The target is an HMA domain-containing protein from the Terrabacteria group.

Target sequence: MMTKTFSVPKIHCDGCERTIHGAVSKLPGVSKVEASAATKKVLVEFNPASLDEAKIRDALTAAGYPAA

Starting nanobody, numbered sequentially along the chain: QVQLQESGGGLVQPGGSLRLSCTASESNSGIFWTGWYRQISGKERELVARILPAIGLTDYSDSVKGRFTITRDNTKNTVYLQMNSLKRGDTAVYYCNADELKDYGLEDIWGQGTQVTVSS

The predicted pose of the binder on its target:
Amino acid sequence: MMTKTFSVPKIHCDGCERTIHGAVSKLPGVSKVEASAATKKVLVEFNPASLDEAKIRDALTAAGYPAA
Amino acid sequence: QVQLQESGGGLVQPGGSLRLSCTASESNSGIFWTGWYRQISGKERELVARILPAIGLTDYSDSVKGRFTITRDNTKNTVYLQMNSLKRGDTAVYYCNADELKDYGLEDIWGQGTQVTVSS
């Protein structure tokens, strides 16, 4: 398992956090997602054999919350 | 409000094939995850297959890998489930599902379900 923290400047509310969580948690290989409007960070724990960082970034962009 | 309409269910012999279709009723720019779940009689609804159309990423349950294929036709707002090598254990009501992006999070939308029966 691998943990990566993404900077997501557009997170500003609980709704943003819920959208990001819903979008990313269904990616294959994801075991943990924490999105914070307070810090503008998204922490993702995932299996690197099943999912790479680029796919997580693509999913965030598709949800409207691109990572910096 | 997006509504989902399934079609393509029916009766088929073991080893046969069916293709399910699910069409969204209106603009679906907010549809994020979409796919199929099924409910085998006496059991809880379970994932069959889902796709994230924006990036083409798919996820299949182990019980259907290699036999079922999910695809999406963006021009028709339609997702398809091609079911090959059907087994009696695949008998279930199949439900189309979509997660719609909302300002307040993702909202699940469900179709009414279509019966698939695998029987000789």

All structures and outcomes are computed rather than measured, with the effect of each change inferred from a predicted complex.

## Mutant 1: position 105

Engineered into the starting nanobody, p.Gly105Asp loosens predicted binding. Gly105, in the CDR3 loop, makes a backbone hydrogen bond to target Thr19, whereas the mutant has no reliable docking position. Glycine allows unusual backbone shapes, so adding a side chain may disturb the loop.

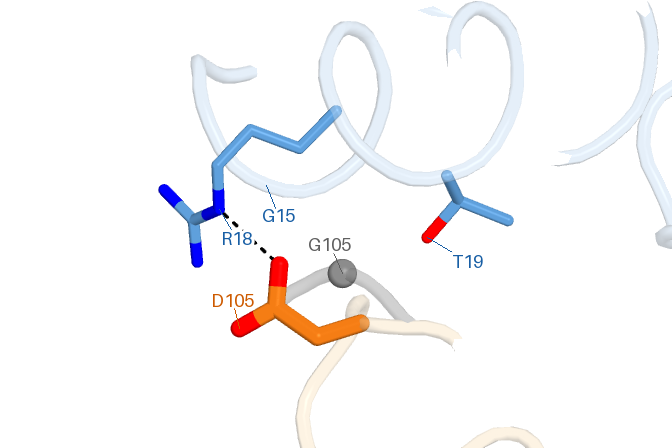
The p.Gly105Asp change near target Gly15, Arg18 and Thr19, with the old side chain gray, the new one orange and target residues blue. Throughout, dashed lines are the polar contacts of just the one model drawn; only those that persist from model to model count as bonds in the text.

## Mutant 2: positions 28, 34 and 101

Together, p.Asn28Ile, p.Thr34Met and p.Leu101Phe reduce predicted binding. The two CDR1 positions have no stable target contact in the parent sequence, while CDR3 Leu101 grazes target Thr19, Ala62 and Ala63. The mutant's placement is uncertain, and these sparse contacts do not explain why.

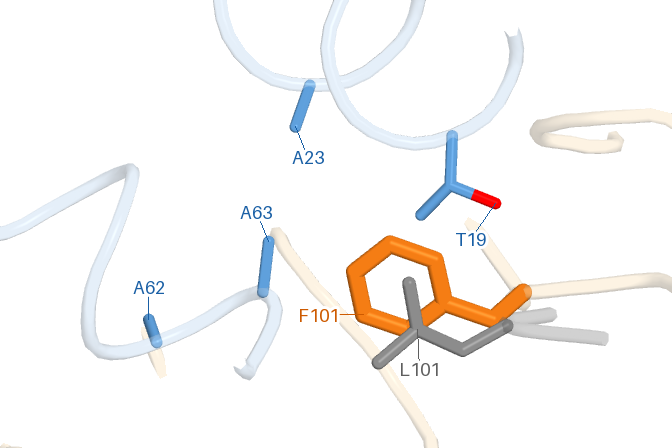
The p.Leu101Phe change near target Thr19, Ala23, Ala62 and Ala63.

## Mutant 3: position 57

In the p.Leu57Phe mutant, predicted recognition of the target is poorer. CDR2 Leu57 rests against target Leu27, Pro28 and Lys55, but with phenylalanine no convincing complex emerges. Both side chains are hydrophobic, which suggests that shape matters here.

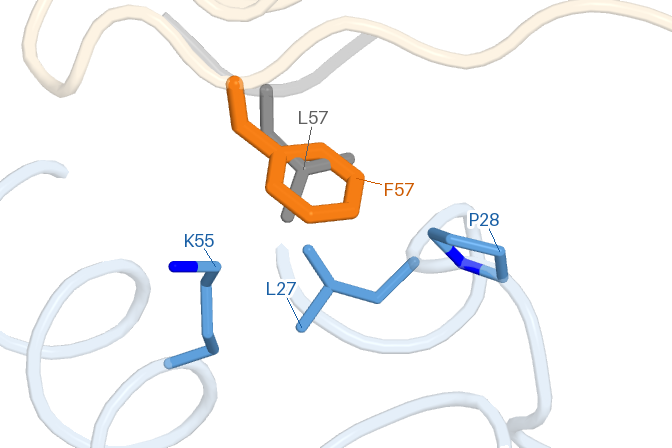
The p.Leu57Phe change near target Leu27, Pro28 and Lys55.

## Mutant 4: positions 28, 34 and 52

With p.Asn28Ile, p.Thr34Met and p.Leu52Ile in place, the binder is predicted to outperform the parent sequence. Positions 28 and 34 still lack steady contacts. In CDR2, Leu52 brushes target Leu27 and Ala59, whereas Ile52 brushes Leu27 and Ala62. Elsewhere, binder Phe32 gains packing against target Ala59, and binder Leu101 against target Ala63. The benefit may therefore be indirect, though no single change can be credited. All three are carried forward.

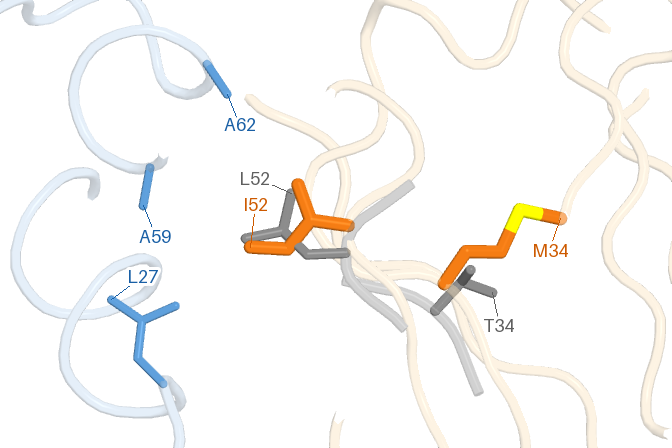
The p.Leu52Ile and p.Thr34Met changes, with target Leu27, Ala59 and Ala62.

## Mutant 5: positions 57, 101 and 106

Compared with the parent sequence, p.Leu57Ile with p.Leu101Asn and p.Leu106Met gives much weaker predicted binding. The three leucines cover target Leu27, Pro28 and Lys55 (from position 57), Ala63 (from 101), and Gly22 and Ala23 (from 106). Reshaping two and making the third polar plausibly spoils this packing, and the mutant cannot be placed reliably.

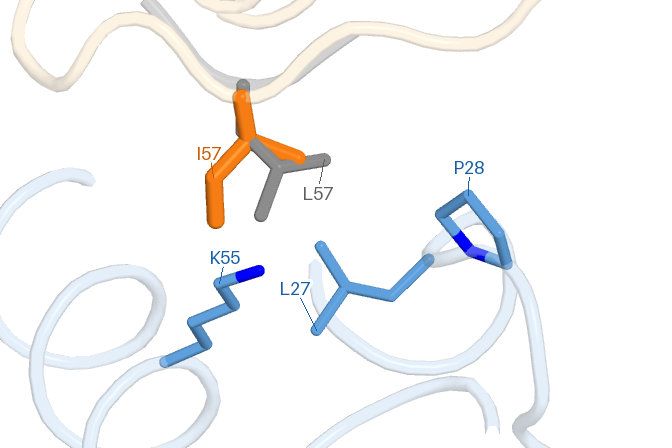
The p.Leu57Ile change near target Leu27, Pro28 and Lys55.

## Mutant 6: positions 101 and 103

Calculations indicate that p.Leu101Phe with p.Asp103Ser favors complex formation. Phe101 keeps the leucine's contact with target Ala63 and also packs against Thr19. Asp103 skims target Gly15 and Cys16, and Ser103 only Gly15. Binder Asp108 gains a salt bridge to target Lys26, although binder Leu57 loses its packing on target Pro28 and binder Gly105 its hydrogen bond to target Thr19.

The larger ring may cover the small helical residues better. However, Phe101 also appears in mutant 2, so its value may depend on serine at 103 or on other surrounding residues. Both changes join the parent sequence.

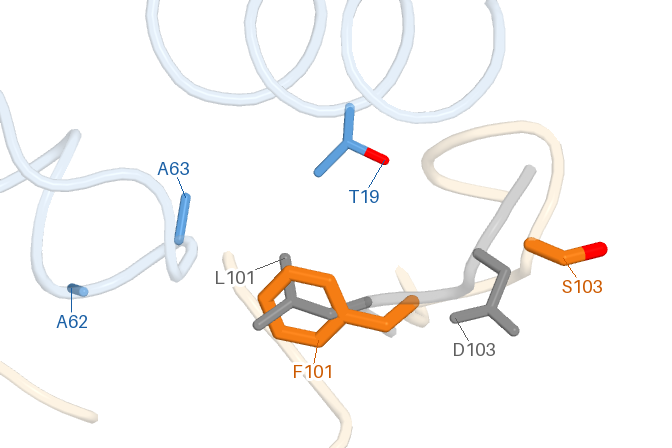
The p.Leu101Phe and p.Asp103Ser changes, with target Thr19, Ala62 and Ala63.

## Mutant 7: positions 30, 103 and 105

Introduced together, p.Gly30Arg, p.Ser103Asp and p.Gly105Asp greatly loosen predicted binding. Neither Arg30 in CDR1 nor Asp103 holds a target contact. Asp105 forms a salt bridge to target Arg18, which the glycine only grazes, and binder Phe101 and Tyr104 gain packing. Yet three established contacts disappear: binder Phe32 with target Ala59, binder Trp33 with the target Ala23 backbone, and binder Arg50 packing with target Lys26. The new ion pair seems to come at the expense of the central interface.

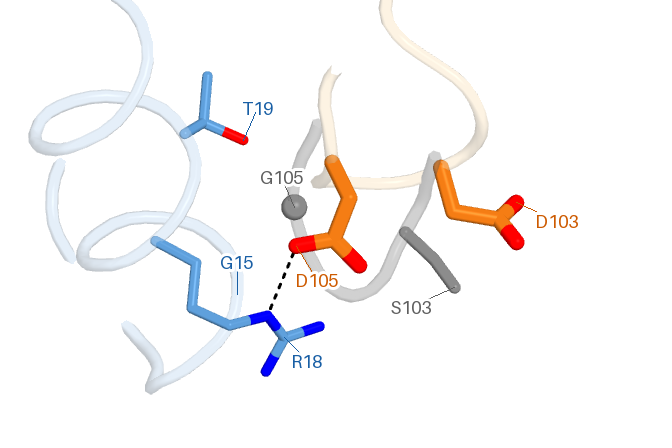
The p.Gly105Asp and p.Ser103Asp changes, with target Gly15, Arg18 and Thr19.

## Mutant 8: positions 52, 101 and 108

The combination of p.Ile52Leu, p.Phe101Met and p.Asp108Gln sharply reduces predicted binding. Ile52 only brushes the target, but Phe101 covers target Thr19 and Ala63, and Asp108 pairs with target Lys26. Methionine lacks the flat ring and glutamine the charge, and either loss could explain why no dependable complex forms.

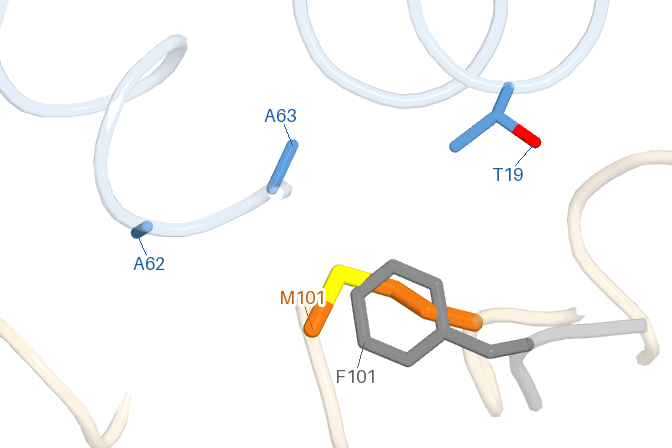
The p.Phe101Met change near target Thr19, Ala62 and Ala63.

## Mutant 9: positions 52 and 58

In the mutant carrying p.Ile52Met and p.Thr58Val, predicted recognition is far poorer. Both CDR2 residues touch the target only lightly, Ile52 at Leu27 and Ala59, and Thr58 at Pro28. Such slight contacts do not account for the loss of a clear binding mode.

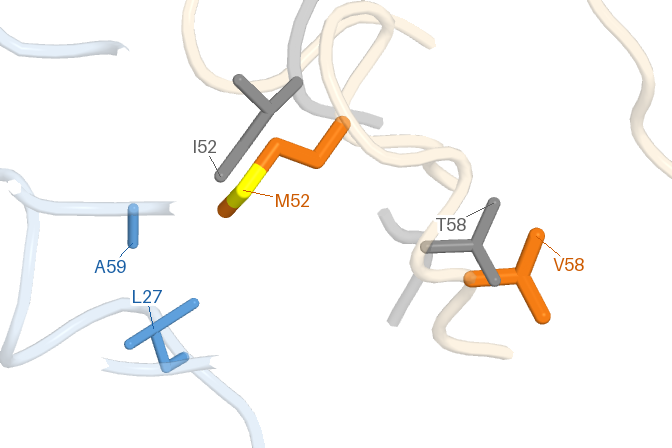
The p.Ile52Met and p.Thr58Val changes, with target Leu27 and Ala59.

## Mutant 10: positions 32, 55 and 105

With p.Phe32Asn, p.Ile55Tyr and p.Gly105Asp in place, the binder is predicted to fall far short of the parent sequence. CDR1 Phe32 spans target Ala23, Ala59, Ala62 and Ala63, a nonpolar patch that small, polar asparagine should cover poorly. However, the mutant also enlarges CDR2 Ile55, which lies against target Asp58, and repeats the change of mutant 1. Its uncertain docking could have several causes.

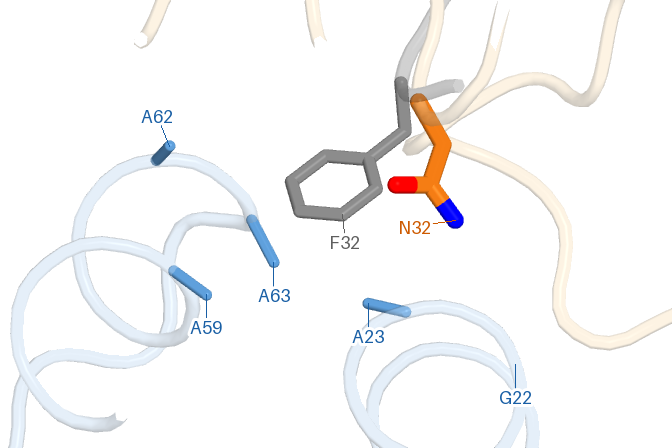
The p.Phe32Asn change laid onto the parent's pose, near target Ala23, Ala59, Ala62 and Ala63.

## Mutant 11: positions 50, 59 and 102

Set against the parent sequence, p.Arg50Gln with p.Asp59Met and p.Lys102Leu is predicted to bind much more weakly. CDR2 Arg50 packs against target Lys26 and hydrogen-bonds to its backbone, despite their like charges. Binder Asp59 rests on target Pro28, and binder Lys102 grazes target Thr19. No reliable complex remains, so any relief of repulsion seems outweighed by other losses.

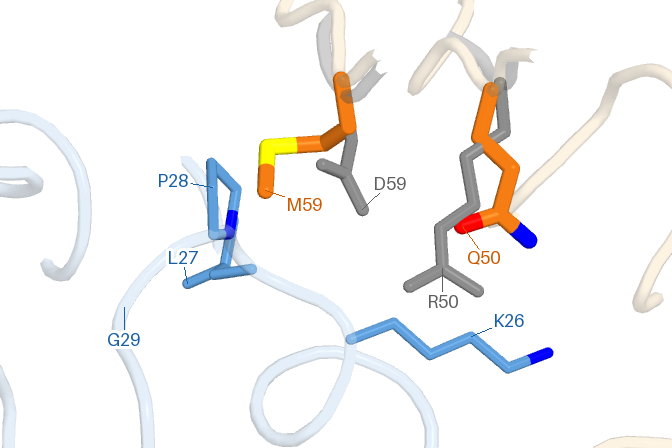
The p.Asp59Met and p.Arg50Gln changes laid onto the parent's pose, near target Lys26, Leu27 and Pro28.

## Mutant 12: position 99

Calculations indicate that p.Asp99Asn strongly disfavors complex formation. CDR3 Asp99 forms a salt bridge with target Lys26, while the mutant has no well-defined placement. Asparagine is almost the same size but neutral, so this lone change points to the importance of the charge.

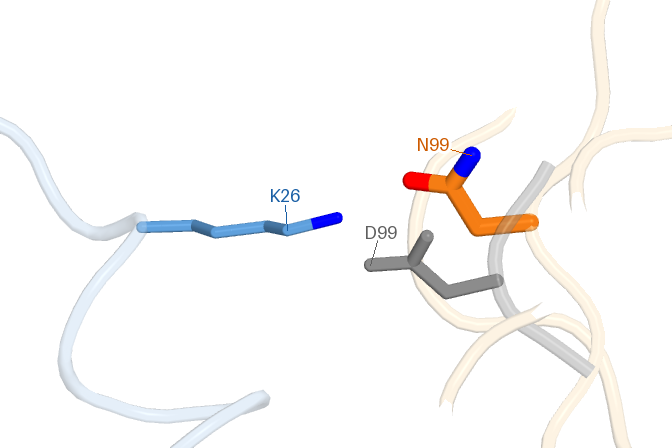
The p.Asp99Asn change near target Lys26.

## Mutant 13: position 55

Engineered into the parent sequence, p.Ile55Lys greatly loosens predicted binding. Ile55 packs against target Asp58. Lysine could in principle pair with that acid, but no credible complex emerges. The site may call for compact nonpolar packing more than an opposite charge.

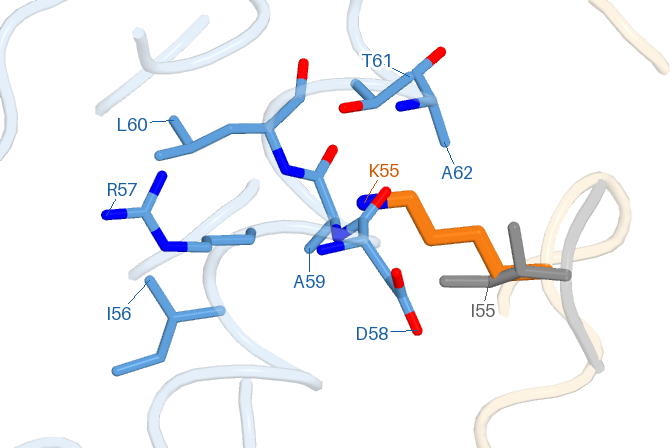
The p.Ile55Lys change laid onto the parent's pose, near target Arg57, Asp58, Ala59 and Ala62.

## Mutant 14: positions 32, 54 and 57

Together, p.Phe32Leu, p.Ala54Glu and p.Leu57Val cut predicted binding sharply. Smaller side chains replace Phe32 on the target's alanine patch and Leu57 against target Leu27 and Lys55. Meanwhile, CDR2 Ala54, which brushes target Ala62, becomes charged. Lost packing or an unpartnered charge could explain the unresolved docking.

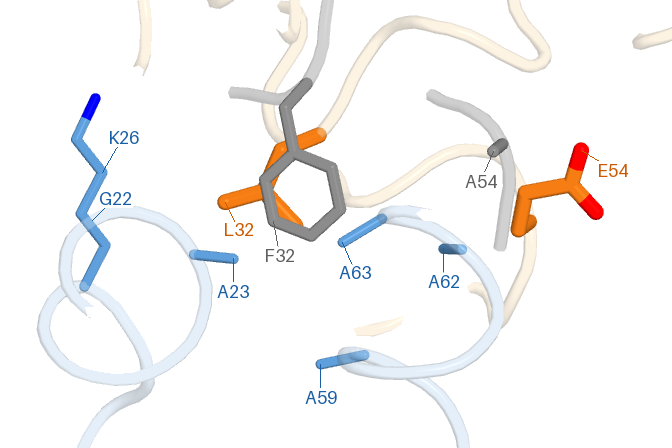
The p.Phe32Leu and p.Ala54Glu changes, with target Ala23, Ala59, Ala62 and Ala63.

## Mutant 15: position 30

In the p.Gly30Arg mutant, predicted recognition is better. Neither residue contacts the target steadily, so the contacts offer no explanation. The result does suggest that the two aspartates, rather than Arg30, account for the decline in mutant 7. Arg30 is carried forward.

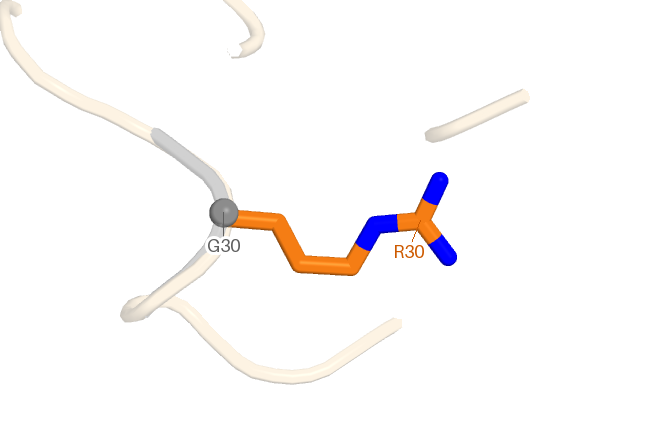
The p.Gly30Arg change, with no target residue close enough to be drawn.

## Mutant 16: position 33

With p.Trp33Glu in place, the binder is predicted to underperform the parent sequence by a wide margin. CDR1 Trp33 hydrogen-bonds to the backbone of target Ala23 and packs against Lys26 and Leu27. Glutamate has neither the broad ring nor its hydrogen-bond donor, which probably explains why the mutant finds no settled position.

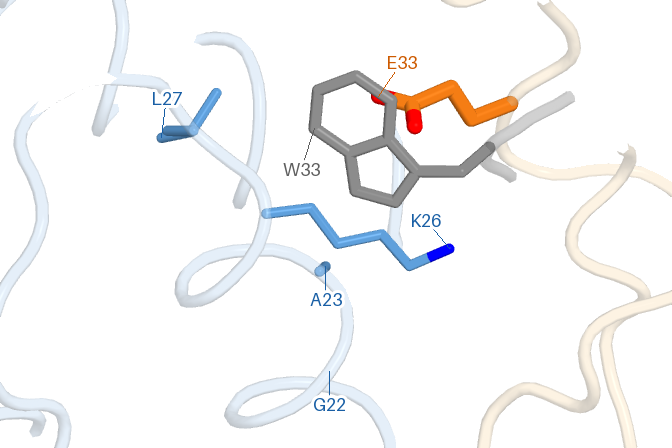
The p.Trp33Glu change near target Ala23, Lys26 and Leu27.

## Mutant 17: positions 57 and 104

Relative to the parent sequence, p.Leu57Asn with p.Tyr104Arg gives far weaker predicted binding. Asparagine puts a polar group where leucine meets target Leu27 and Lys55. CDR3 Tyr104 makes a backbone hydrogen bond to target Arg18, and a second arginine there might be repelled. Either change could underlie the lack of a reliable complex.

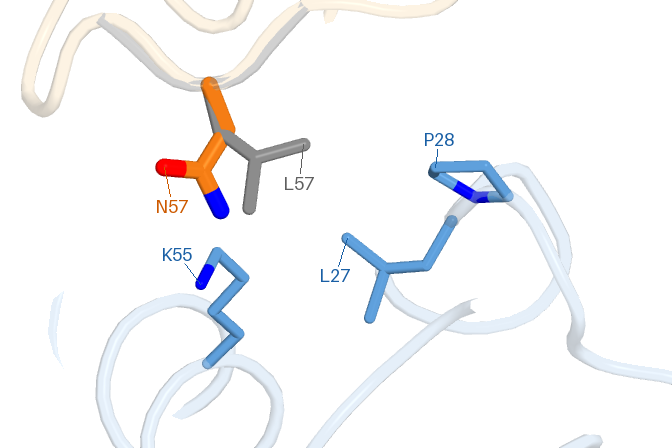
The p.Leu57Asn change laid onto the parent's pose, near target Leu27, Pro28 and Lys55.

## Mutant 18: position 59

Calculations indicate that p.Asp59Asn is roughly neutral toward complex formation. Asn59 keeps the aspartate's packing on target Pro28 and adds a hydrogen bond to the target Lys26 backbone, while binder Ile55 gains contact with target Ala62. These additions bring no clear benefit, but the charge at 59 appears dispensable. The parent sequence keeps Asp59.

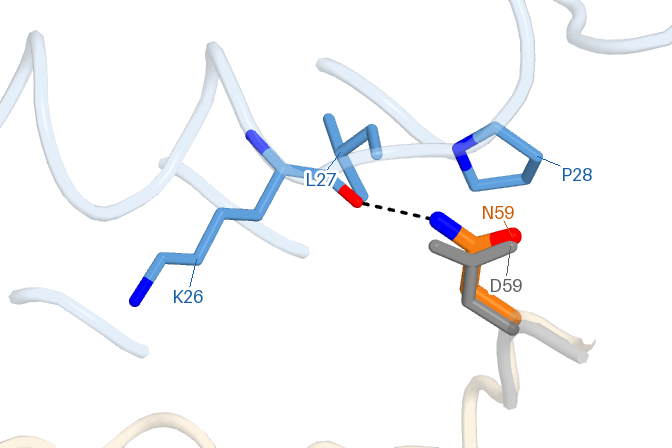
The p.Asp59Asn change near target Lys26, Leu27 and Pro28.

## What the target wants

The best design overall is mutant 15, which carries p.Asn28Ile, p.Gly30Arg, p.Thr34Met, p.Leu52Ile, p.Leu101Phe and p.Asp103Ser. Its interface is modelled confidently, and its predicted binding is far better than that of the starting nanobody.

Final sequence: QVQLQESGGGLVQPGGSLRLSCTASESISRIFWMGWYRQISGKERELVARIIPAIGLTDYSDSVKGRFTITRDNTKNTVYLQMNSLKRGDTAVYYCNADEFKSYGLEDIWGQGTQVTVSS

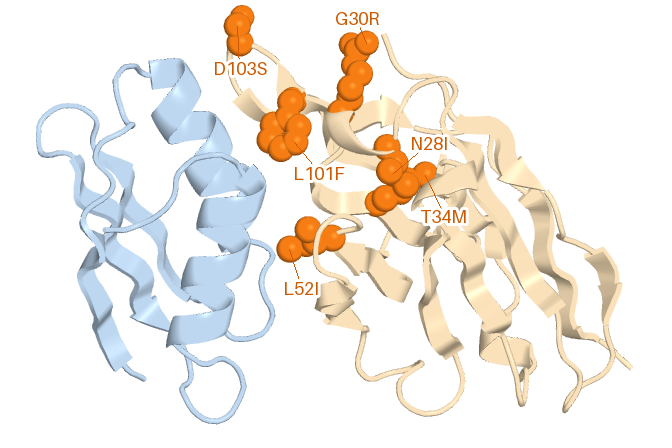
The final complex, with the target pale blue, the binder pale orange and side chains that differ from the start as orange spheres.

The predictions favor broad hydrophobic side chains over the target's small helical residues. Binder Phe32 covers target Ala23, Ala59, Ala62 and Ala63, binder Phe101 covers target Thr19 and Ala63, and binder Leu106 covers target Thr19, Gly22 and Ala23. In CDR2, they favor the aliphatic Ile55 against target Asp58 and Leu57 against target Leu27 and Lys55.

Target Lys26 is the polar focus. The favored arrangement offers it acids at binder positions 99 and 108, with Trp33 and Arg50 packed alongside and hydrogen-bonded to the target backbone. Single changes support Asp99 and Trp33 most directly. Binder Tyr104 adds a backbone hydrogen bond to target Arg18, and binder position 59 accepts aspartate or asparagine against target Pro28.

The predictions argue against neutralizing binder Asp99, replacing Leu57, or installing glutamate at 33, lysine at 55 or aspartate at 105. On this surface, they favor preserving the existing packing over adding a charge simply because an opposite one lies nearby.